Biochemist: Our target is a TIR domain from Firmicutes bacterium CAG:582, and the binder is a nanobody. Residues are numbered sequentially along each chain shown.
Target sequence: MKERYVIEFYNHTKKDFDDVWNIEHDYLEPETISSVEQVMIWDRKNRDIHIFVRDAIFDCVVGEMTLLPLTDKQFTDFMKNELSDTELNYKSLESYEDNNTYNLLISAVAVDKKYRDDKLVLSYLLKGINKKINDLMNRGIKFKNMCAEGQTLDGQKFIKNFLNLKEKCITKEGYKLYSFDDEKDFFKWYKKFPVYIEEYDRRKS
Starting nanobody: QVQLVESGGGLVQVGGSLRLSCVVSGSFFYLYVVGWYRQAPGKRREMVADINMFGTTEYAGSVKGRFTISRDNAKKTSYLQMNNVKPEDTGVYYCRLSMFSDYWGQGTQVTVSS

The predicted pose of the binder on its target:
Amino acid sequence: MKERYVIEFYNHTKKDFDDVWNIEHDYLEPETISSVEQVMIWDRKNRDIHIFVRDAIFDCVVGEMTLLPLTDKQFTDFMKNELSDTELNYKSLESYEDNNTYNLLISAVAVDKKYRDDKLVLSYLLKGINKKINDLMNRGIKFKNMCAEGQTLDGQKFIKNFLNLKEKCITKEGYKLYSFDDEKDFFKWYKKFPVYIEEYDRRKS
Amino acid sequence: QVQLVESGGGLVQVGGSLRLSCVVSGSFFYLYVVGWYRQAPGKRREMVADINMFGTTEYAGSVKGRFTISRDNAKKTSYLQMNNVKPEDTGVYYCRLSMFSDYWGQGTQVTVSS
Repeated sequence: MKERYVIEFYNHTKKDFDDVWNIEHDYLEPETISSVEQVMIWDRKNRDIHIFVRDAIFDCVVGEMTLLPLTDKQFTDFMKNELSDTELNYKSLESYEDNNTYNLLISAVAVDKKYRDDKLVLSYLLKGINKKINDLMNRGIKFKNMCAEGQTLDGQKFIKNFLNLKEKCITKEGYKLYSFDDEKDFFKWYKKFPVYIEEYDRRKS
Repeated sequence: QVQLVESGGGLVQVGGSLRLSCVVSGSFFYLYVVGWYRQAPGKRREMVADINMFGTTEYAGSVKGRFTISRDNAKKTSYLQMNNVKPEDTGVYYCRLSMFSDYWGQGTQVTVSS
């Protein structure tokens, strides 16, 4: 029997992005959701930004994270609520260049509501972000801060509990903006990312 | 099914120490925020301390410097070390696991005597 859940970093199809779009509409504010066409443009510009978990039995994406590299100016503008991820286009979205330093925006985290309490899907997403950051750093990419916007209670819990970010301000819409206090916190977070992640039990799937 | 069992409560003299334990059944303990809450008679349950998967802690102001929360993921256990206890620390102490849903133990009584 093949693994039920699969972490996918590359070669995403339009159907995969359709699945993600549907998941995001179940619990995110519609005006904050990028179109499938826009995220596919992002994927062409930078193939290292989408992490999907597939349910191989039903052949659908059931969990996702989207990680966008930001310049220092983009990071500052985001934290002032003067930049939204929906405003990033092909020209303004960064591609990774070796030995360059970026800030990391977690622009989306979503798990299909039917899988929300399935801790295995969440553990795969956490394993996925850890592996992606490790692979990027091994290529010579450097990171100094991370940020996110928490729109829902579940999103805020995810950001606090699994990204270890600190609340910095609240937008007029009531969304919370999060980042590390300083650049040392990214390295502390990455180094403390638990190697003790409960091992995938193939017999469970 | 996640189940939580607190232990270590009892009678302790003012200025003394007591260690509470919360043993958790179920998978994926390391993903949860573990919290300790307490409730005095006729009062609302209040947060005492919590600790996330990275070991980042938060404390109520009334216990900061006196109480220490910790966790042992291999044993699926959280500890609350209570030092220099005061009469106002009397209450039922509850262990809380939080991810998207909350799970609570049945509580353990702590009574601080003068």
What does the site look like?

Structural biologist: It is a mostly helical surface with a neighbouring loop. Leu120, Leu122, Phe162 and Trp189 offer nonpolar surface, the loop adds Phe193 and Tyr196, and Lys119, Lys157, Lys160 and Lys192 bring positive charge. All three CDRs of the starting nanobody reach it. Everything we say here about structure or binding is computed; none of it has been measured.

Biochemist: Take CDR1 first: asparagine in place of Ser27 and asparagine in place of Phe28. Is this candidate predicted to bind more strongly?

Structural biologist: No, it is predicted to bind far more weakly. The binder's Phe28 packs against target Lys119 and Leu120, while Ser27 has no steady contact. With both changes, the model cannot settle on a trustworthy binding arrangement. Small, polar asparagine probably replaces Phe28's nonpolar ring poorly, though the two changes were not separated. The baseline stays.

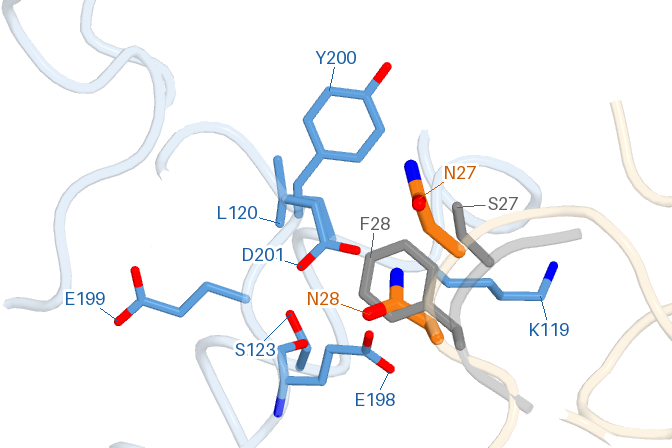
Asparagine in place of Ser27 and Phe28, with old side chains gray, new ones orange and target residues, including Lys119 and Leu120, blue. Dashes in these pictures mark polar contacts in a single prediction; the text goes by what most predictions agree on, which may be fewer bonds.

Biochemist: Now isoleucine in place of Leu31 in CDR1, with histidine in place of Phe100 in CDR3. Affinity-enhancing, reducing or neutral?

Structural biologist: Affinity-reducing, by a large predicted margin. Leu31 packs on target Phe162. Phe100 packs on Arg116 and Asp154, and its backbone hydrogen-bonds to Lys157. The changed candidate gives no reliable pose, so neither new contact can be read. Histidine's greater polarity may suit Phe100's place badly, but isoleucine could share the blame. The baseline is unchanged.

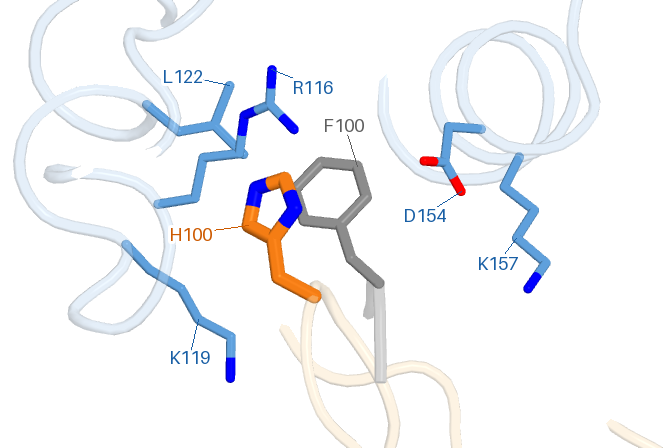
Histidine in place of Phe100, near target Arg116, Asp154 and Lys157.

Biochemist: In which direction does glutamine in place of Leu31, together with tyrosine in place of Phe54 in CDR2, push binding?

Structural biologist: Sharply downward, according to the predictions. Leu31 sits on target Phe162, and Phe54 packs among Phe162, Asn164, Trp189, Lys192 and Phe193. Neither replacement can be placed with confidence. Glutamine's polar amide is likely a poor partner for Phe162, but the pair leaves tyrosine's share unknown. We keep the baseline.

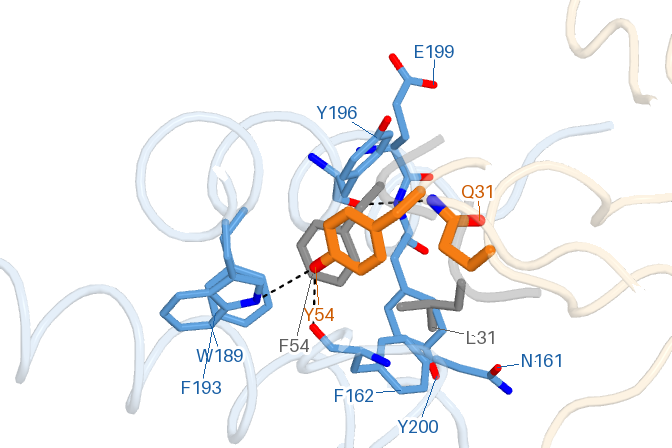
Tyrosine in place of Phe54 and glutamine in place of Leu31, near target Phe162, Trp189 and Phe193.

Biochemist: Good or bad for binding: methionine in place of Phe54, and leucine in place of Met99 in CDR3?

Structural biologist: Good, by prediction. Met54 gives up target Phe162 but keeps Asn164, Trp189, Lys192 and Phe193, and its backbone gains a hydrogen bond to Lys192. Leu99 keeps Met99's contacts with Lys119, Leu122 and Phe162. Elsewhere, Asn52 gains packing on Asn161, Tyr30 loses Tyr196, and Tyr32 loses its hydrogen bond to Lys119. These gains and losses don't clearly explain the improvement. Both changes enter the baseline.

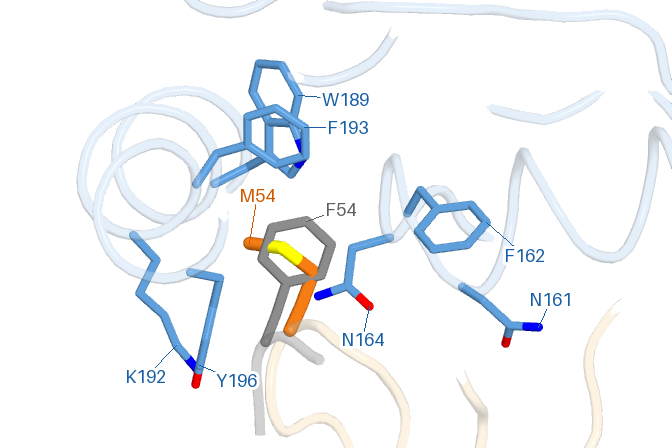
Methionine in place of Phe54, near target Asn164, Trp189, Lys192 and Phe193.

Biochemist: What would you expect from phenylalanine in place of Met54 and phenylalanine in place of Leu99?

Structural biologist: Expect weaker binding; the predicted loss is plain, not drastic. Phe54 regains target Phe162 but loses the backbone hydrogen bond to Lys192. Phe99 keeps Lys119 and Leu122, yet exchanges Phe162 for Asp117. Tyr30 and Tyr32 recover their earlier contacts with Tyr196 and Lys119, without rescuing the candidate. Swapping a nonpolar neighbour for a charged one may hurt at position 99, but the changes are not isolated. Met54 and Leu99 remain.

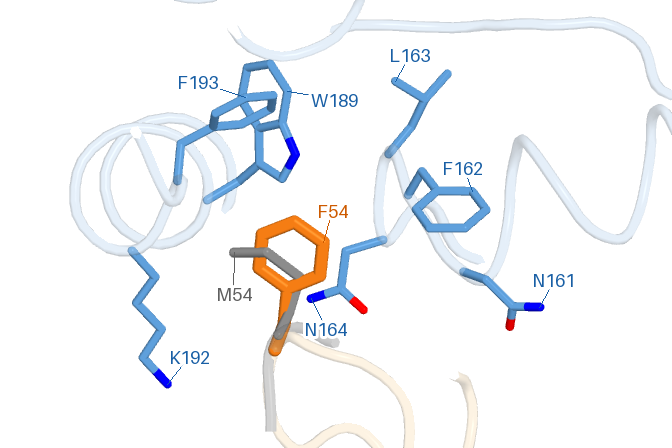
Phenylalanine in place of Met54, near target Phe162, Trp189, Lys192 and Phe193.

Biochemist: Could you say whether aspartate in place of Tyr30 and glycine in place of Phe100 is favourable?

Structural biologist: Unfavourable, with a large predicted loss. Tyr30 packs on target Tyr200, and Phe100 on Arg116, Leu122 and Asp154. The model offers no dependable pose for the altered nanobody. Glycine has no side chain with which to replace Phe100's packing, a likely contributor, although aspartate changed too. The baseline stands.

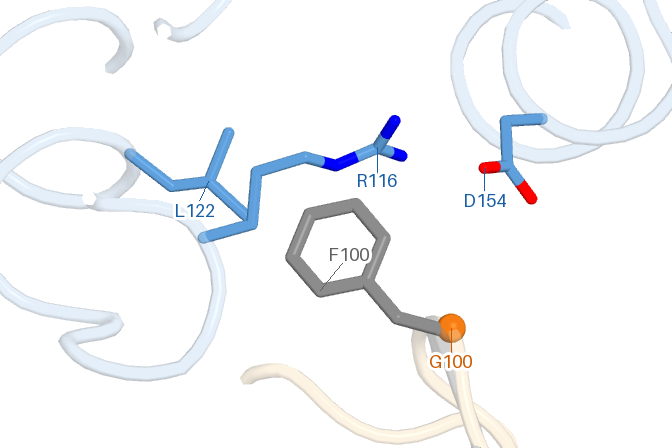
Glycine in place of Phe100, laid onto the earlier design's pose, near target Arg116, Leu122 and Asp154.

Biochemist: Is the candidate with isoleucine in place of Phe28 and tyrosine in place of Leu31 predicted to bind more strongly?

Structural biologist: No, much more weakly, the predictions suggest. Phe28 packs on target Lys119 and Leu120; Leu31 packs on Lys119 and Phe162. After the changes, their placement is too uncertain to interpret. Isoleucine is nonpolar but lacks an aromatic ring, which may matter at position 28; tyrosine at 31 is an equally open suspect. Neither is adopted.

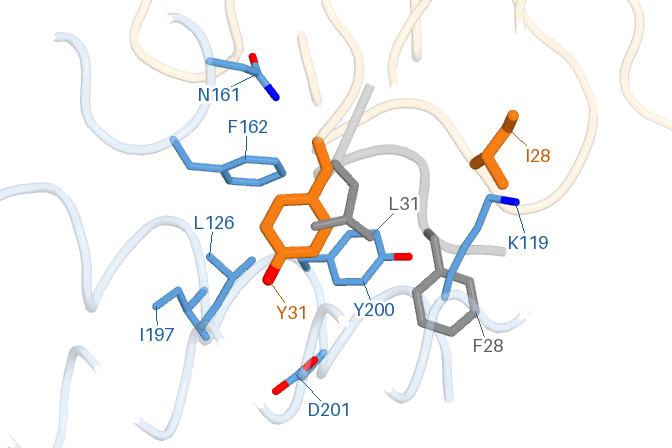
Tyrosine in place of Leu31 and isoleucine in place of Phe28, near target Lys119 and Phe162.

Biochemist: How would you categorise leucine in place of Phe28 with leucine in place of Asn52 in CDR2?

Structural biologist: Affinity-reducing, and strongly so in the predictions. Phe28 still covers target Lys119 and Leu120. Asn52's side chain hydrogen-bonds to the backbone of Lys160 and to Asn164, while also packing on Asn161. No convincing pose survives. Leucine's side chain cannot form hydrogen bonds, a probable cost at 52, but the change at 28 clouds the verdict. The baseline holds.

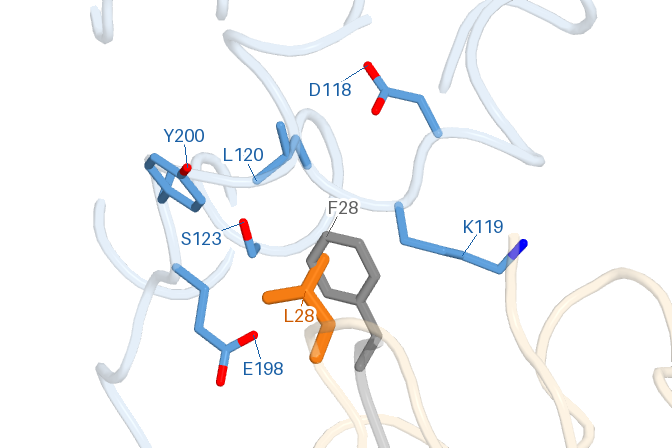
Leucine in place of Phe28, near target Lys119, Leu120 and Ser123.

Biochemist: Which way does asparagine in place of Tyr32, with glutamine in place of Tyr103 in CDR3, move binding?

Structural biologist: Well downward, as modelled. Tyr32 packs on target Lys119, which Tyr103 only grazes; both replacements lack steady contacts. The pose shifts. Leu99 leaves Lys119 and Leu122 for Lys157 and Asn161, and Phe100 loses Arg116, while Tyr30 gains Tyr196. Losing Tyr32's broad aromatic surface may loosen this area, though the changes came together. We return to the baseline.

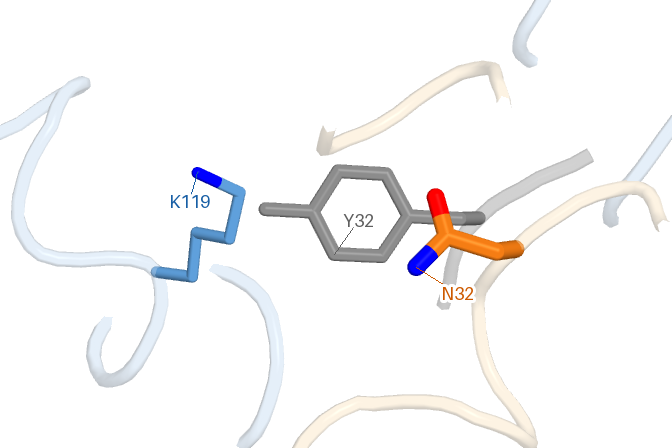
Asparagine in place of Tyr32, near target Lys119.

Biochemist: Good or bad: glutamate in place of Gly55 in CDR2, and aspartate in place of Ser98 in CDR3?

Structural biologist: Good, the predictions say. Ser98 merely brushes target Lys157, whereas Asp98 packs on it and forms a salt bridge. Gly55 has only a slight touch on Lys192; Glu55 packs on Tyr196 instead, as Met54 now does too. The opposite charges at 98 and Lys157 offer a plausible reason, but Glu55 may also contribute. Both join the baseline.

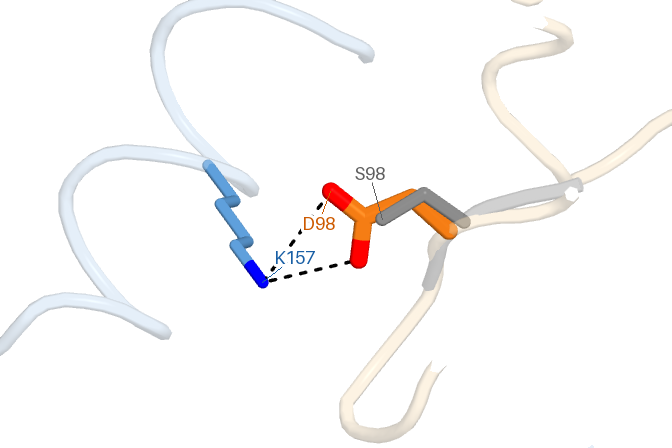
Aspartate in place of Ser98, near target Lys157.

Biochemist: What should we expect from leucine in place of Phe28 and phenylalanine in place of Met54?

Structural biologist: Expect much weaker binding, likely. Leu28 keeps target Lys119 but loses Leu120. Phe54 gains Phe162 and a backbone hydrogen bond to Lys192, but loses Tyr196. Asn52 loses Asn161 and its hydrogen bond to the Lys160 backbone, and Met53 loses Tyr196. New contacts from Tyr30 to Tyr196 and Ile197, and from Leu31 to Ser123, don't compensate. Asn52's lost polar contact may contribute; the separate effects remain unknown. The baseline stays put.

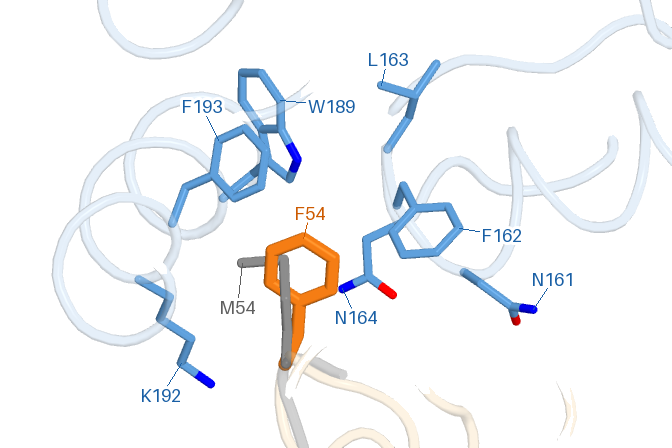
Phenylalanine in place of Met54, near target Phe162, Asn164, Trp189 and Phe193.

Biochemist: Would phenylalanine in place of Tyr30 and lysine in place of Met54 be a favourable change?

Structural biologist: No, markedly unfavourable by prediction. Tyr30 makes only light contact with target Ser123, Tyr196, Ile197 and Glu199. Met54 packs on Asn164, Trp189, Lys192, Phe193 and Tyr196. The model loses confidence in the whole arrangement. Lysine would bring positive charge near Lys192, so repulsion is a reasonable suspicion, though not an isolated one. Neither change is kept.

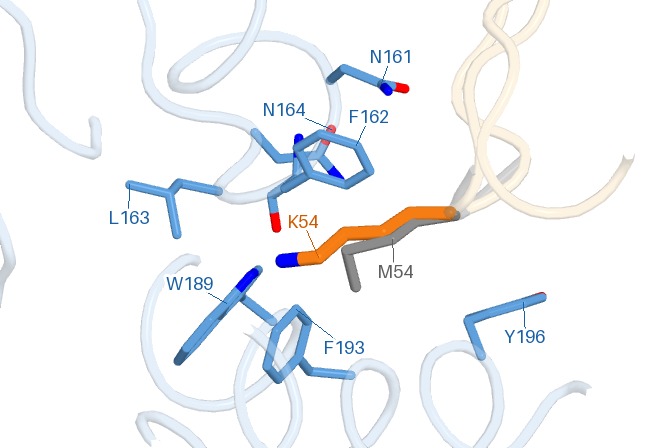
Lysine in place of Met54, laid onto the earlier design's pose, near target Asn164, Trp189 and Phe193.

Biochemist: Does phenylalanine in place of Asp98, with glycine in place of Phe100, appear to strengthen binding?

Structural biologist: No, it appears to weaken it greatly in the model. Asp98's salt bridge to target Lys157 disappears, as does Phe100's packing on Arg116, Leu122 and Asp154. Neither replacement makes steady contact. Met53 and Met54 also lose Tyr196, while Phe28 gains Ser123. Removing a charge partner and an aromatic side chain together plausibly accounts for the drop, without ranking the two losses. The baseline survives.

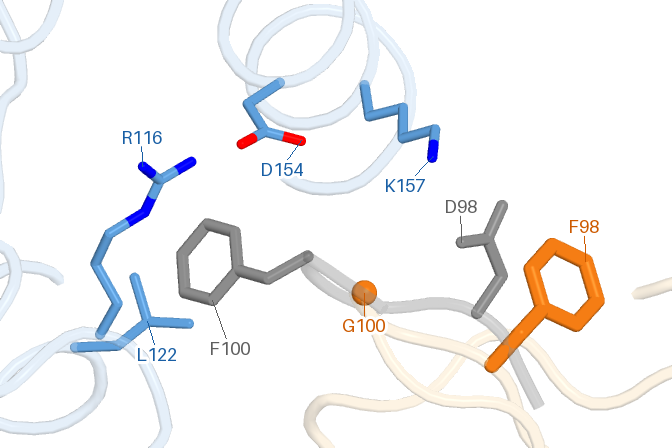
Glycine in place of Phe100 and phenylalanine in place of Asp98, near target Arg116, Leu122, Asp154 and Lys157.

Biochemist: Next, glycine in place of Phe28 and phenylalanine in place of Met54. Which category?

Structural biologist: Affinity-reducing, with a large computed loss. Gly28 scarcely meets target Lys119 and no longer packs on Leu120. Phe54 gains Phe162 but loses Tyr196. Leu31 loses Phe162, Met53 loses Phe193, and Glu55 loses Tyr196; Phe100 picks up Val111. Glycine's missing side chain probably hurts, but Phe54 prevents a clean assignment. We retain Phe28 and Met54.

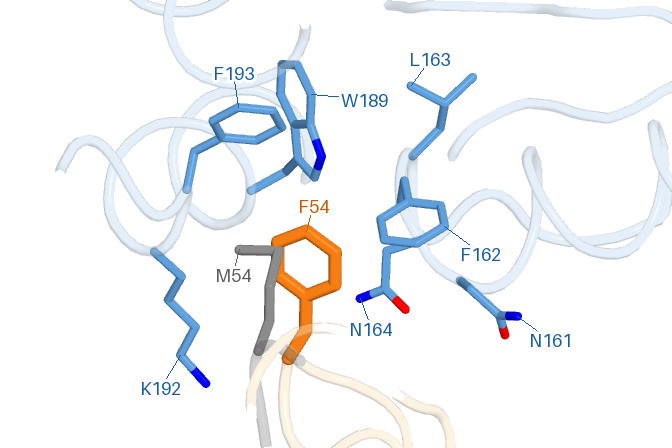
Phenylalanine in place of Met54, near target Phe162, Asn164, Trp189 and Lys192.

Biochemist: In which direction do proline in place of Val34 in CDR1 and tyrosine in place of Met53 in CDR2 push binding?

Structural biologist: Upward, by prediction. Position 34 has no steady target contact before or after. Met53 packs on target Phe162, Phe193 and Tyr196, with a backbone hydrogen bond to Asn161. Tyr53 loses that bond but adds Leu126 and Pro194, and its side chain hydrogen-bonds to Pro194's backbone. Tyr30 gains a hydrogen bond to Ser123 and packing on Tyr196, and Leu31 gains Lys119; Met54 and Glu55 lose Tyr196. Tyrosine's combination of ring and hydroxyl fits the new contacts, though proline's effect is unresolved. Both enter the baseline.

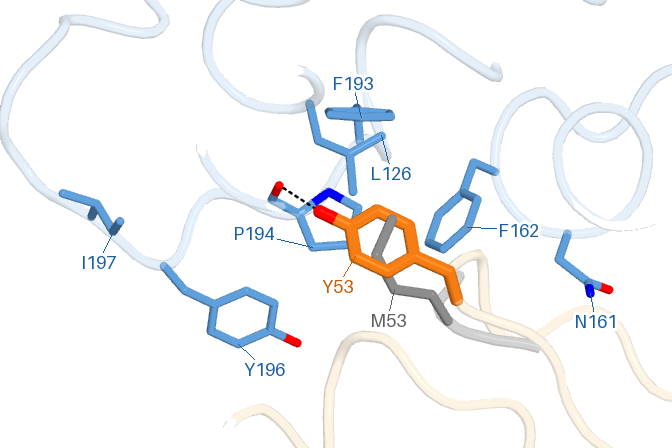
Tyrosine in place of Met53, near target Leu126, Phe162, Phe193, Pro194 and Tyr196.

Biochemist: And aspartate in place of Tyr32, with leucine in place of Tyr53: good or bad?

Structural biologist: Bad, with a large predicted loss. Asp32 has no steady contact, whereas Tyr32 packs on target Lys119. Leu53 keeps Phe162 and Tyr196 and gains a backbone hydrogen bond to Tyr196, but loses Leu126, Phe193 and Pro194. The pose shifts: Tyr30 trades Ser123 and Tyr196 for Tyr200 and Arg203, Leu31 loses Lys119, and Met54 gains Tyr196. Leucine lacks tyrosine's ring and hydroxyl, a likely handicap, but Asp32 changed as well. The baseline is kept.

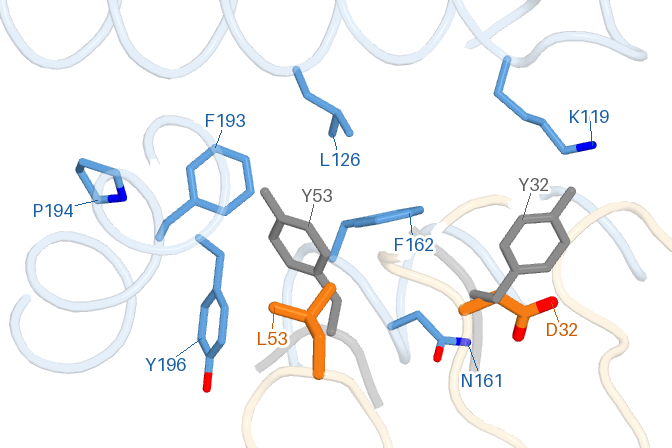
Leucine in place of Tyr53 and aspartate in place of Tyr32, near target Lys119, Leu126, Phe193 and Pro194.

Biochemist: So which design finishes best?

Structural biologist: The one carrying Pro34, Tyr53, Met54, Glu55, Asp98 and Leu99. It is predicted to bind far better than the start, with a confidently modelled interface.
Final nanobody: QVQLVESGGGLVQVGGSLRLSCVVSGSFFYLYVPGWYRQAPGKRREMVADINYMETTEYAGSVKGRFTISRDNAKKTSYLQMNNVKPEDTGVYYCRLDLFSDYWGQGTQVTVSS

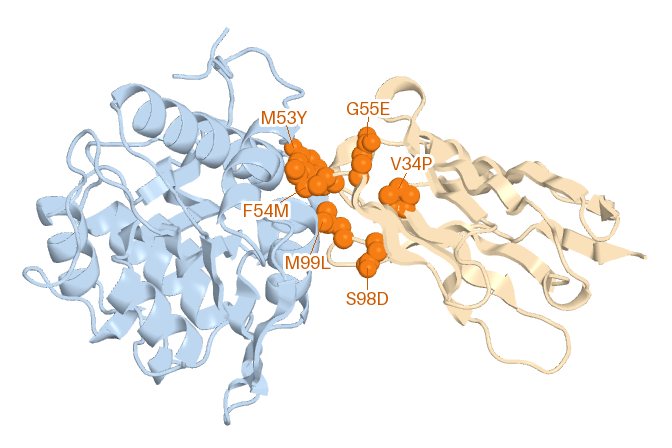
The whole final complex, with the target pale blue, the binder pale orange and the side chains that differ from the start as orange spheres.

Biochemist: What does this target want from a binder?

Structural biologist: The predictions favor aromatic side chains at 28 and 100: Phe28 covers target Lys119 and Leu120, and Phe100 meets Arg116, Leu122 and Asp154. They also favor leucine at 31 and 99 near Phe162, and tyrosine at 32 against Lys119. At 53, tyrosine reaches Phe193 and Pro194; at 54, methionine suits the patch around Trp189 and Phe193 better than the alternatives tried. Asn52 supplies hydrogen bonds to Lys160's backbone and Asn164, and Asp98 offers charge to Lys157. Avoid small or polar replacements at 28 and 100, and be wary of added positive charge near Lys192 or Lys157. Because every candidate combined two changes, these are preferences for whole designs, not proven effects of single residues.